# Shaping a nanobody against a phage XkdN-like protein

The target is a phage XkdN-like protein, possibly a single domain of it. Its binding site combines methionine-rich helices, several polar and charged side chains, and a loop of mostly small residues.

Target sequence: MTQGFDEELESKEEEDKVVSLEEKKKRRPFAYWEVGGQTYKMKLTTQNICRLEDKFKTSLLNVLFGAGSVPPLSVMLTITQAAMLPYNHKIKYEGVQALFDKYCEEGGTQMTFMTDVFMEIYKVSGFFTEDQAEEMDKRLEEAKDQM

Starting nanobody (VHH): EVQLVESGGGVVQPGGSLRLSCAASGFTFDDQPVYWYRQAAGIERELIASIIFFGLKYYVKSVKGRFTISRDNSENTMYLQMNSLRAEDTGLYYCAKSDFALIWLLGKDAIDYLYWGQGTLVTVSS

Predicted structure:
């Protein structure tokens, strides 16, 4: 019986296979957050998804679709931090909180953050098919028009 | 344990009105996302109305302005008031609830994540 999950060595051995996958299908490559005169690129890596799920003791799909109304702001900002880290390697949680404060000063709300920033992270990070992401966009737009 | 029981379906002429009820047991509606779905013969169940996050009400285009979803938390009951009924509104109407606040965004892909009632038949015909 093999112990085929040598995570310590996996990243070095998979490099060549990743190249062949890149020539194929495209998804929207990144989510972007415009705030404070800057544009922040965001995408969750598989590693950071797993770390977040260990932290929350549940799947990130359950965080997004979970019981109650919407995820708490602290949870949304933690996931946003994790999505920003590959492209902003020094970003701290307190820094993300400060960006959210600026976002609100610029007219944002927790509701618009969830729909326009947070959910976009999921759409580019492999949680949904293109058809599902398009359906989500359509239904959110319909809901906004009915408000 | 979770149970939803619809009632209020029947036969009505075009232009008429019906009020559907959904009584819940095993949970309270309170802050839970709640939905009405409709199934016409030969097609999958489709969302038609919901009470979603922050108590906002969502309706698909085909029923907006004609249907009103509401909830009475003291009676643990959800309602669908259907006005100006049309022949194409004929179908089996289901109430549904989810543990997931945003699942409705997935449209028909949400169906497997919902708790369902048995349905109540609405027939709109002359």
């Amino acid at each position: 019986m093999t112990q085929g999950f040598d995570e310590e060595l996996e990243s070095k051995e998979e490099e060549d296979k990743v190249v062949s996958l890149e020539e194929k299908k495209k998804r929207r490559p990144f989510a972007y957050w415009e705030v404070g005169g800057q544009t922040y690129k965001m995408k969750l890596t598989t590693q950071n998804i797993c770390r977040l799920e260990d932290k929350f003791k549940t799947s990130l799909l359950n965080v997004l679709f979970g019981a109650g109304s919407v995820p708490p702001l602290s949870v949304m900002l933690t996931i946003t931090q994790a999505a920003m880290l590959p492209y902003n390697h020094k970003i701290k949680y307190e820094g993300v909180q400060a960006l959210f404060d600026k976002y609100c000063e610029e007219g944002g709300t927790q509701m618009t953050f969830m729909t326009d920033v947070f959910m976009e992270i999921y759409k580019v990070s492999g949680f949904f098919t293109e058809d599902q992401a398009e359906e989500m966009d359509k239904r959110l737009e319909e809901a906004k028009d009915q408000m | 344990e979770v149970q939803l029981v619809e009632s209020g379906g029947g036969v009505v002429q075009p232009g008429g009105s019906l009020r559907l009820s959904c009584a819940a047991s095993g949970f309270t509606f309170d802050d839970q996302p709640v939905y009405w779905y409709r199934q016409a013969a030969g097609i999958e169940r489709e969302l038609i109305a919901s009470i979603i996050f922050f108590g906002l009400k969502y309706y698909v285009k085909s029923v907006k302005g004609r249907f009103t979803i509401s909830r009475d938390n003291s009676e643990n009951t959800m309602y669908l008031q259907m006005n100006s009924l049309r022949a194409e509104d004929t179908g089996l109407y289901y109430c549904a609830k989810s543990d997931f606040a945003l699942i409705w965004l997935l449209g028909k892909d949400a169906i497997d994540y919902l708790y369902w009632g048995q349905g109540t038949l609405v027939t709109v015909s002359s």

All structures and binding effects described here are computed rather than measured. Numbering runs sequentially along each chain, without an antibody scheme.

The nanobody binds mainly through two loops in the model. Its CDR2 lies against target Met111 and the helix around Glu142, while its CDR3 stretches from target Phe65 to Arg139. Each step makes one substitution in the parent sequence, meaning the best design so far.

## CDR3 between target Phe65 and Arg139

Step 1. What does L105D, which puts an acidic side chain into CDR3, do to binding?

Prediction: The variant scores below the parent sequence. Binder Leu105 nestles among target Met119, Met136, Arg139 and Leu140, whereas with Asp105 the nanobody cannot be placed reliably. Burying a charge in this largely nonpolar patch is probably costly, even with an arginine nearby.

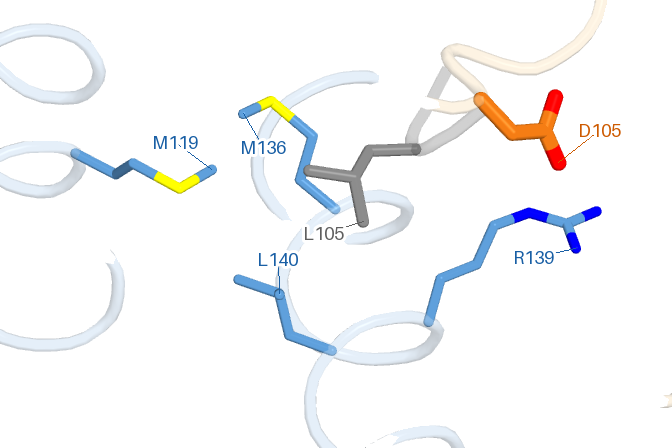
L105D, laid onto the parent's pose, with the old side chain in gray, the new one in orange, and target Met119, Met136, Arg139 and Leu140 in blue. In every panel, a dashed line is a polar contact in that particular model; the text goes by what most predictions agree on, which may be fewer bonds.

Step 2. How does the larger ring of F100W fare?

Prediction: Predicted affinity is about the same, so the parent stays. Binder Phe100 rests on target Phe65 and Gly66, and tryptophan keeps only Phe65. Elsewhere, binder Phe54 gains target Val70 and binder Leu106 gains target Gln132, while binder Ile103 leaves Phe65.

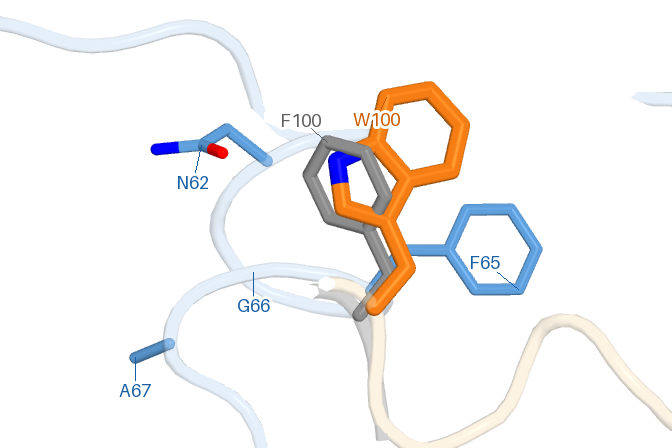
F100W beside target Asn62, Phe65, Gly66 and Ala67.

Step 3. What follows when L102Y replaces a leucine with an aromatic residue?

Prediction: The substitution is predicted to be tolerated, without a gain, and is not kept. Tyrosine preserves the leucine's contacts with target Leu64 and Phe65 and adds Met114 and Met119. Losses nearby may offset this, as binder Phe100 leaves target Gly66 and binder Ile103 leaves target Phe65.

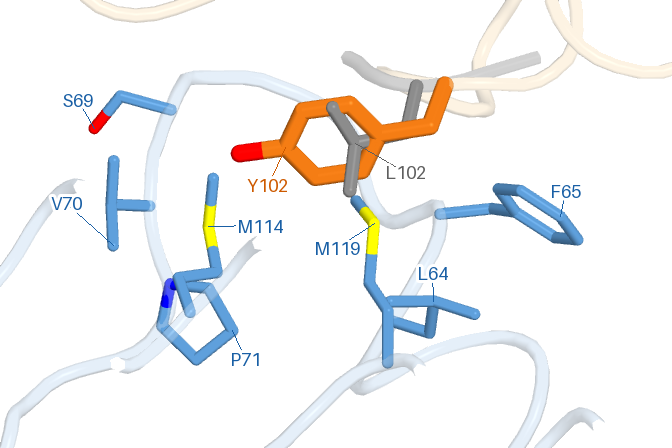
L102Y among target Leu64, Phe65, Met114 and Met119.

Step 4. What about L105Q, which is polar but uncharged?

Prediction: This variant is less likely to bind, by the model. The leucine's packing against target Met119, Met136, Arg139 and Leu140 gives way to an uncertain binding geometry. Since both aspartate and glutamine fall short, the patch seems to need hydrophobic character, beyond a mere absence of charge.

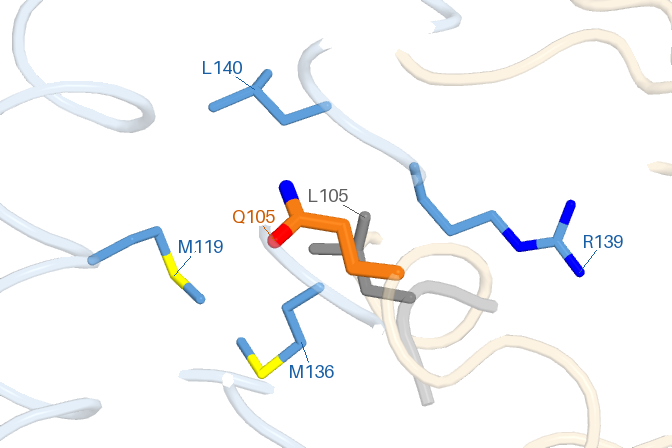
L105Q with target Met119, Met136, Arg139 and Leu140.

Step 5. W104E puts a glutamate near a target arginine. What is the effect?

Prediction: It is computed to be unfavorable. Binder Trp104 lies against target Arg139, as broad aromatic rings often do with arginine. Glutamate could form a salt bridge in principle, but no dependable complex emerges to support one.

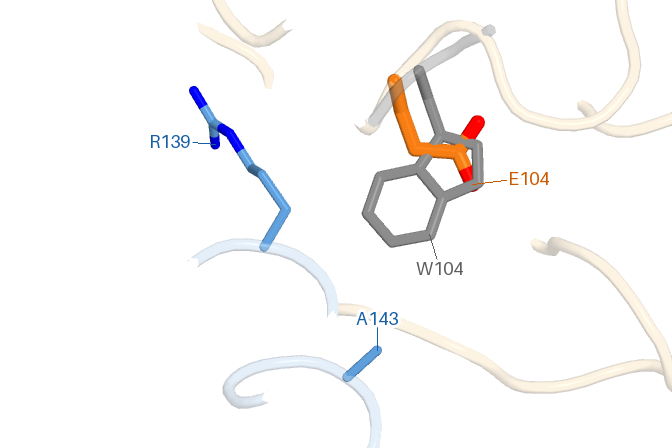
W104E near target Arg139 and Ala143.

## The flank of CDR3 and the tip of CDR2

Step 6. How does I111E, a glutamate farther along CDR3, compare with the parent?

Prediction: Predicted affinity is higher, and I111E joins the parent sequence. Neither isoleucine nor glutamate touches the target consistently here, so direct contacts do not explain the gain. Elsewhere, binder Phe54 reaches target Val70 and Met114, and the backbone of binder Trp104 hydrogen-bonds to target Arg139. Meanwhile, binder Phe53 loses target Met111, and binder Tyr58 loses target Arg139 and Ala143.

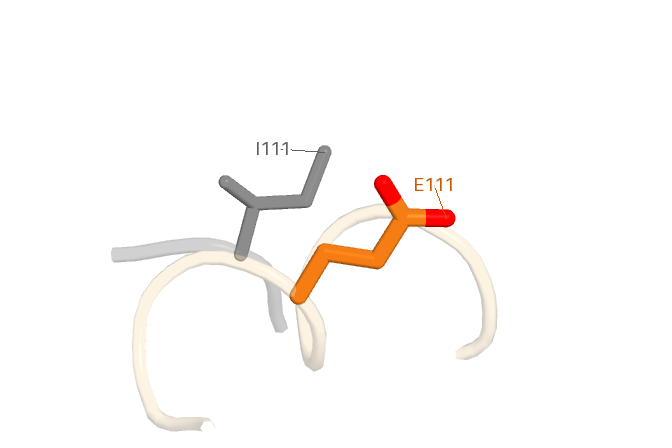
I111E, with no target residue close enough to be drawn.

Step 7. What happens when F54M trades a CDR2 ring for a flexible chain?

Prediction: The substitution is predicted to be damaging. Binder Phe54 spans target Val70, Met111 and Met114, but methionine holds only Met111. Binder Phe53 picks up Val70 and Met111, apparently without making up for the missing ring.

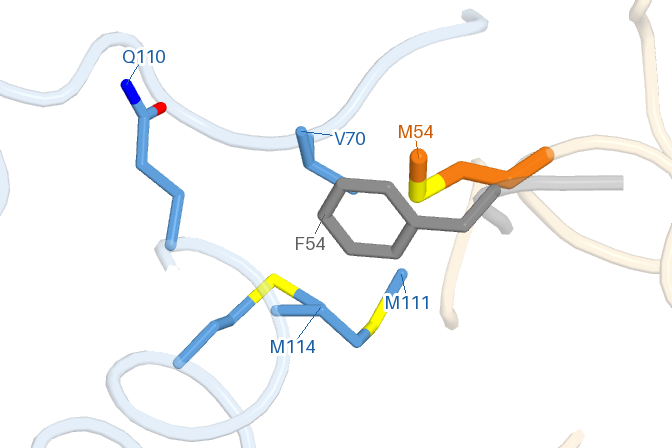
F54M facing target Val70, Gln110, Met111 and Met114.

## CDR3 beside target Phe65 and Gly66

Step 8. Does the hydroxyl added by F100Y matter?

Prediction: The variant scores about level with the parent, which is retained. Tyrosine sits on target Phe65 and Gly66 just as phenylalanine does, and its hydroxyl finds no steady target partner.

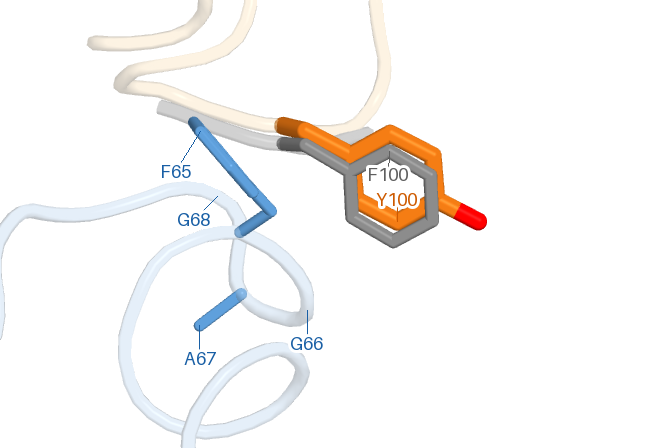
F100Y beside target Phe65, Gly66, Ala67 and Gly68.

Step 9. What if F100E replaces the ring with a negative charge?

Prediction: Modelled affinity is essentially unchanged, and the parent stays. Glutamate also touches target Phe65 and Gly66, suggesting that this contact needs no aromatic ring.

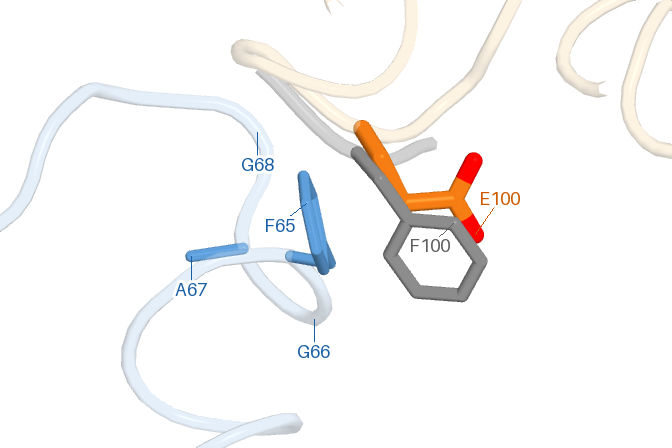
F100E beside target Phe65, Gly66, Ala67 and Gly68.

Step 10. How does a positive charge, from F100R, behave there?

Prediction: It scores far above the parent and is carried forward with I111E. Arginine keeps the packing on target Phe65 and Gly66 and adds a hydrogen bond to the Phe65 backbone. Binder Ala101 gains a main-chain hydrogen bond with target Gly68, and binder Leu102 reaches target Val70 and Pro71. Because glutamate is tolerated, charge alone is an unlikely explanation. Arginine's long, flexible chain may deliver a hydrogen-bond donor where tyrosine and tryptophan do not.

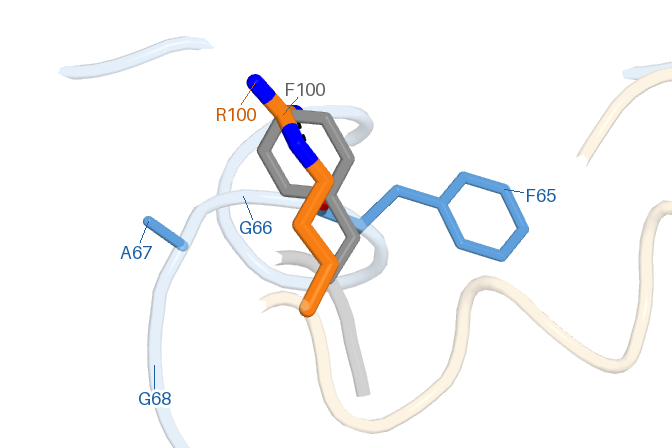
F100R beside target Phe65, Gly66, Ala67 and Gly68.

## Side chains facing the target's helices

Step 11. What comes of enlarging a CDR3 leucine through L106F?

Prediction: Predicted affinity is lower. In the current parent, binder Leu106 touches target Phe65, and phenylalanine extends to Phe128 and Met136 as well. Binder Phe54 loses target Gln110, however. The ring may disturb the fit, so added contacts need not help.

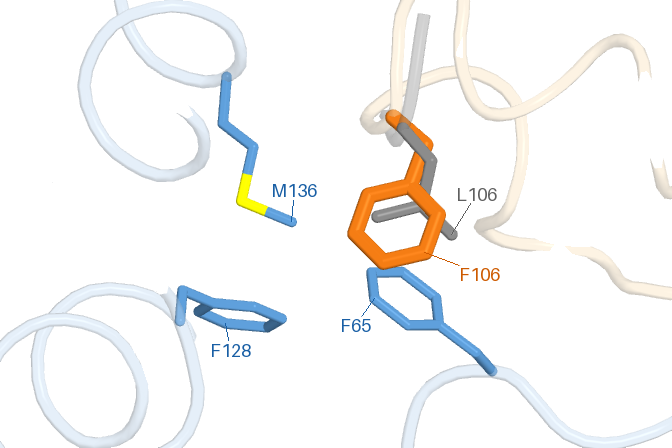
L106F among target Phe65, Phe128 and Met136.

Step 12. And what of shrinking it through L106V?

Prediction: This is computed to be unfavorable too. Valine still meets target Phe65, but binder Leu102 loses target Val70. With both a larger and a smaller residue scoring lower, leucine's shape appears to suit this spot.

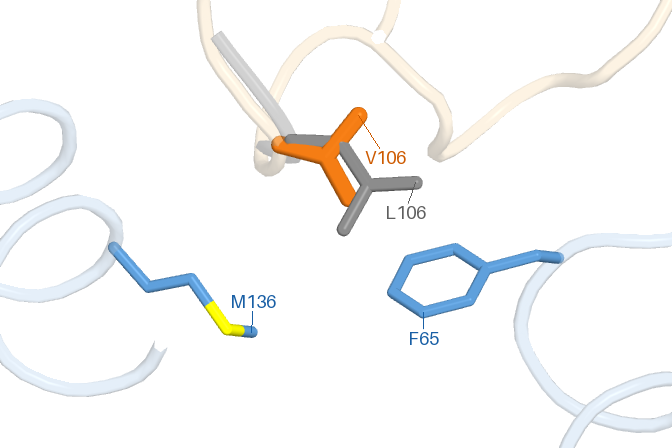
L106V near target Phe65 and Met136.

Step 13. How does CDR2 respond to the compact side chain of F54V?

Prediction: The variant scores below the parent. Binder Phe54 covers target Val70, Gln110, Met111 and Met114, while valine reaches only Met111. As with methionine, hydrophobicity seems insufficient without the ring's breadth.

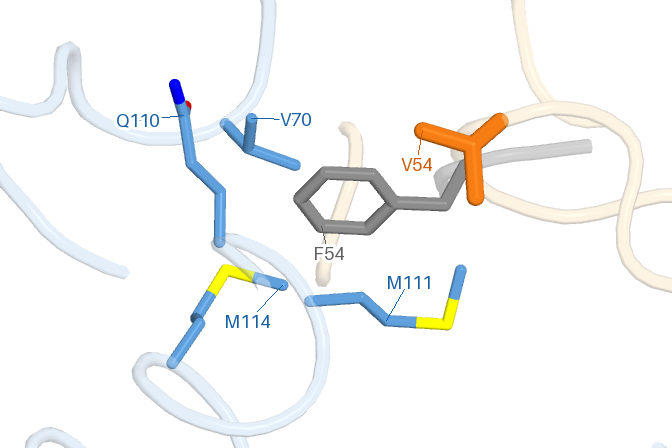
F54V facing target Val70, Gln110, Met111 and Met114.

Step 14. What does a tryptophan do when introduced by L102W?

Prediction: It is predicted to be severely damaging. Compared with leucine, it gains target Thr115 and Met119 but gives up Leu64 and Pro71. Among other shifts, binder Ala101 loses its hydrogen bond to target Gly68, and binder Phe53 leaves target Met114. Tyrosine is tolerated here in an earlier parent, so the bulkier indole may exceed the available room.

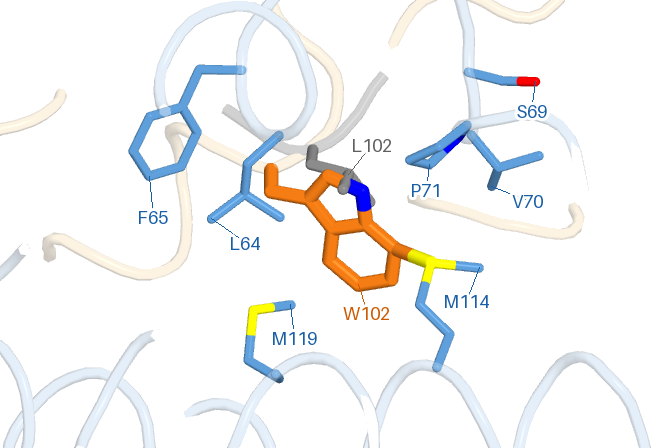
L102W among target Leu64, Phe65, Val70, Pro71, Met114 and Met119.

Step 15. Where does W104S, with its small polar side chain, leave the design?

Prediction: It is less likely to bind, by the model. Binder Trp104 leans on target Arg139 and Ala143 and hydrogen-bonds to Arg139 through its backbone, whereas serine only grazes that arginine. Binder Tyr58 also loses its hydrogen bond to target Glu142. Together with W104E, this suggests that the ring's broad surface matters.

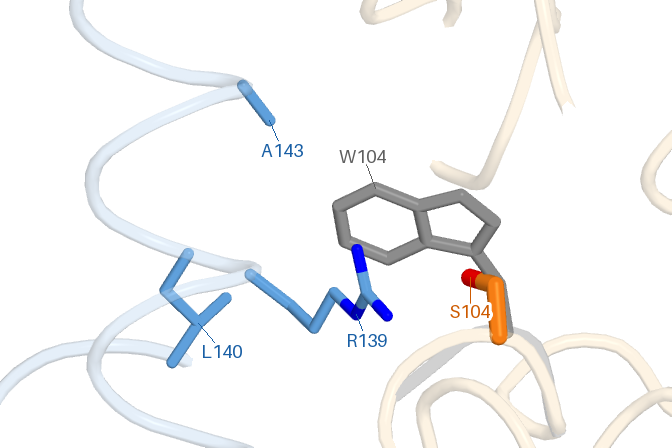
W104S near target Arg139, Leu140 and Ala143.

## The whole interface

The best design carries I111E and F100R. It scores far above the starting nanobody, and its interface is predicted with confidence.

Final sequence: EVQLVESGGGVVQPGGSLRLSCAASGFTFDDQPVYWYRQAAGIERELIASIIFFGLKYYVKSVKGRFTISRDNSENTMYLQMNSLRAEDTGLYYCAKSDRALIWLLGKDAEDYLYWGQGTLVTVSS

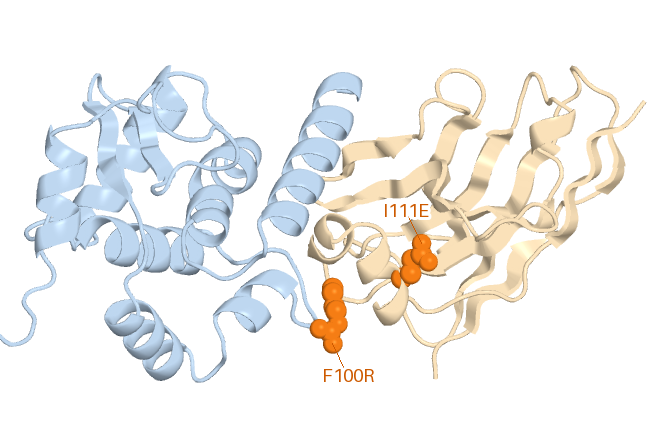
The final complex, with the target in pale blue, the binder in pale orange, and the side chains from F100R and I111E as orange spheres.

Against this target, the predictions favor hydrogen bonds to the backbone around Phe65 and Gly68, supported by well-fitted hydrophobic packing. On the binder, position 100 accepts varied side chains, but arginine is the only one tried that improves predicted binding. Glutamate is preferred to isoleucine at 111, for reasons the contacts leave open.

The predictions also favor broad aromatic rings at binder Phe54 and Trp104, and leucines at 102, 105 and 106, with tyrosine tolerated at 102 in the starting design. They argue against polar residues at 105, tryptophan at 102, resizing the leucine at 106, and removing the ring at 54 or 104.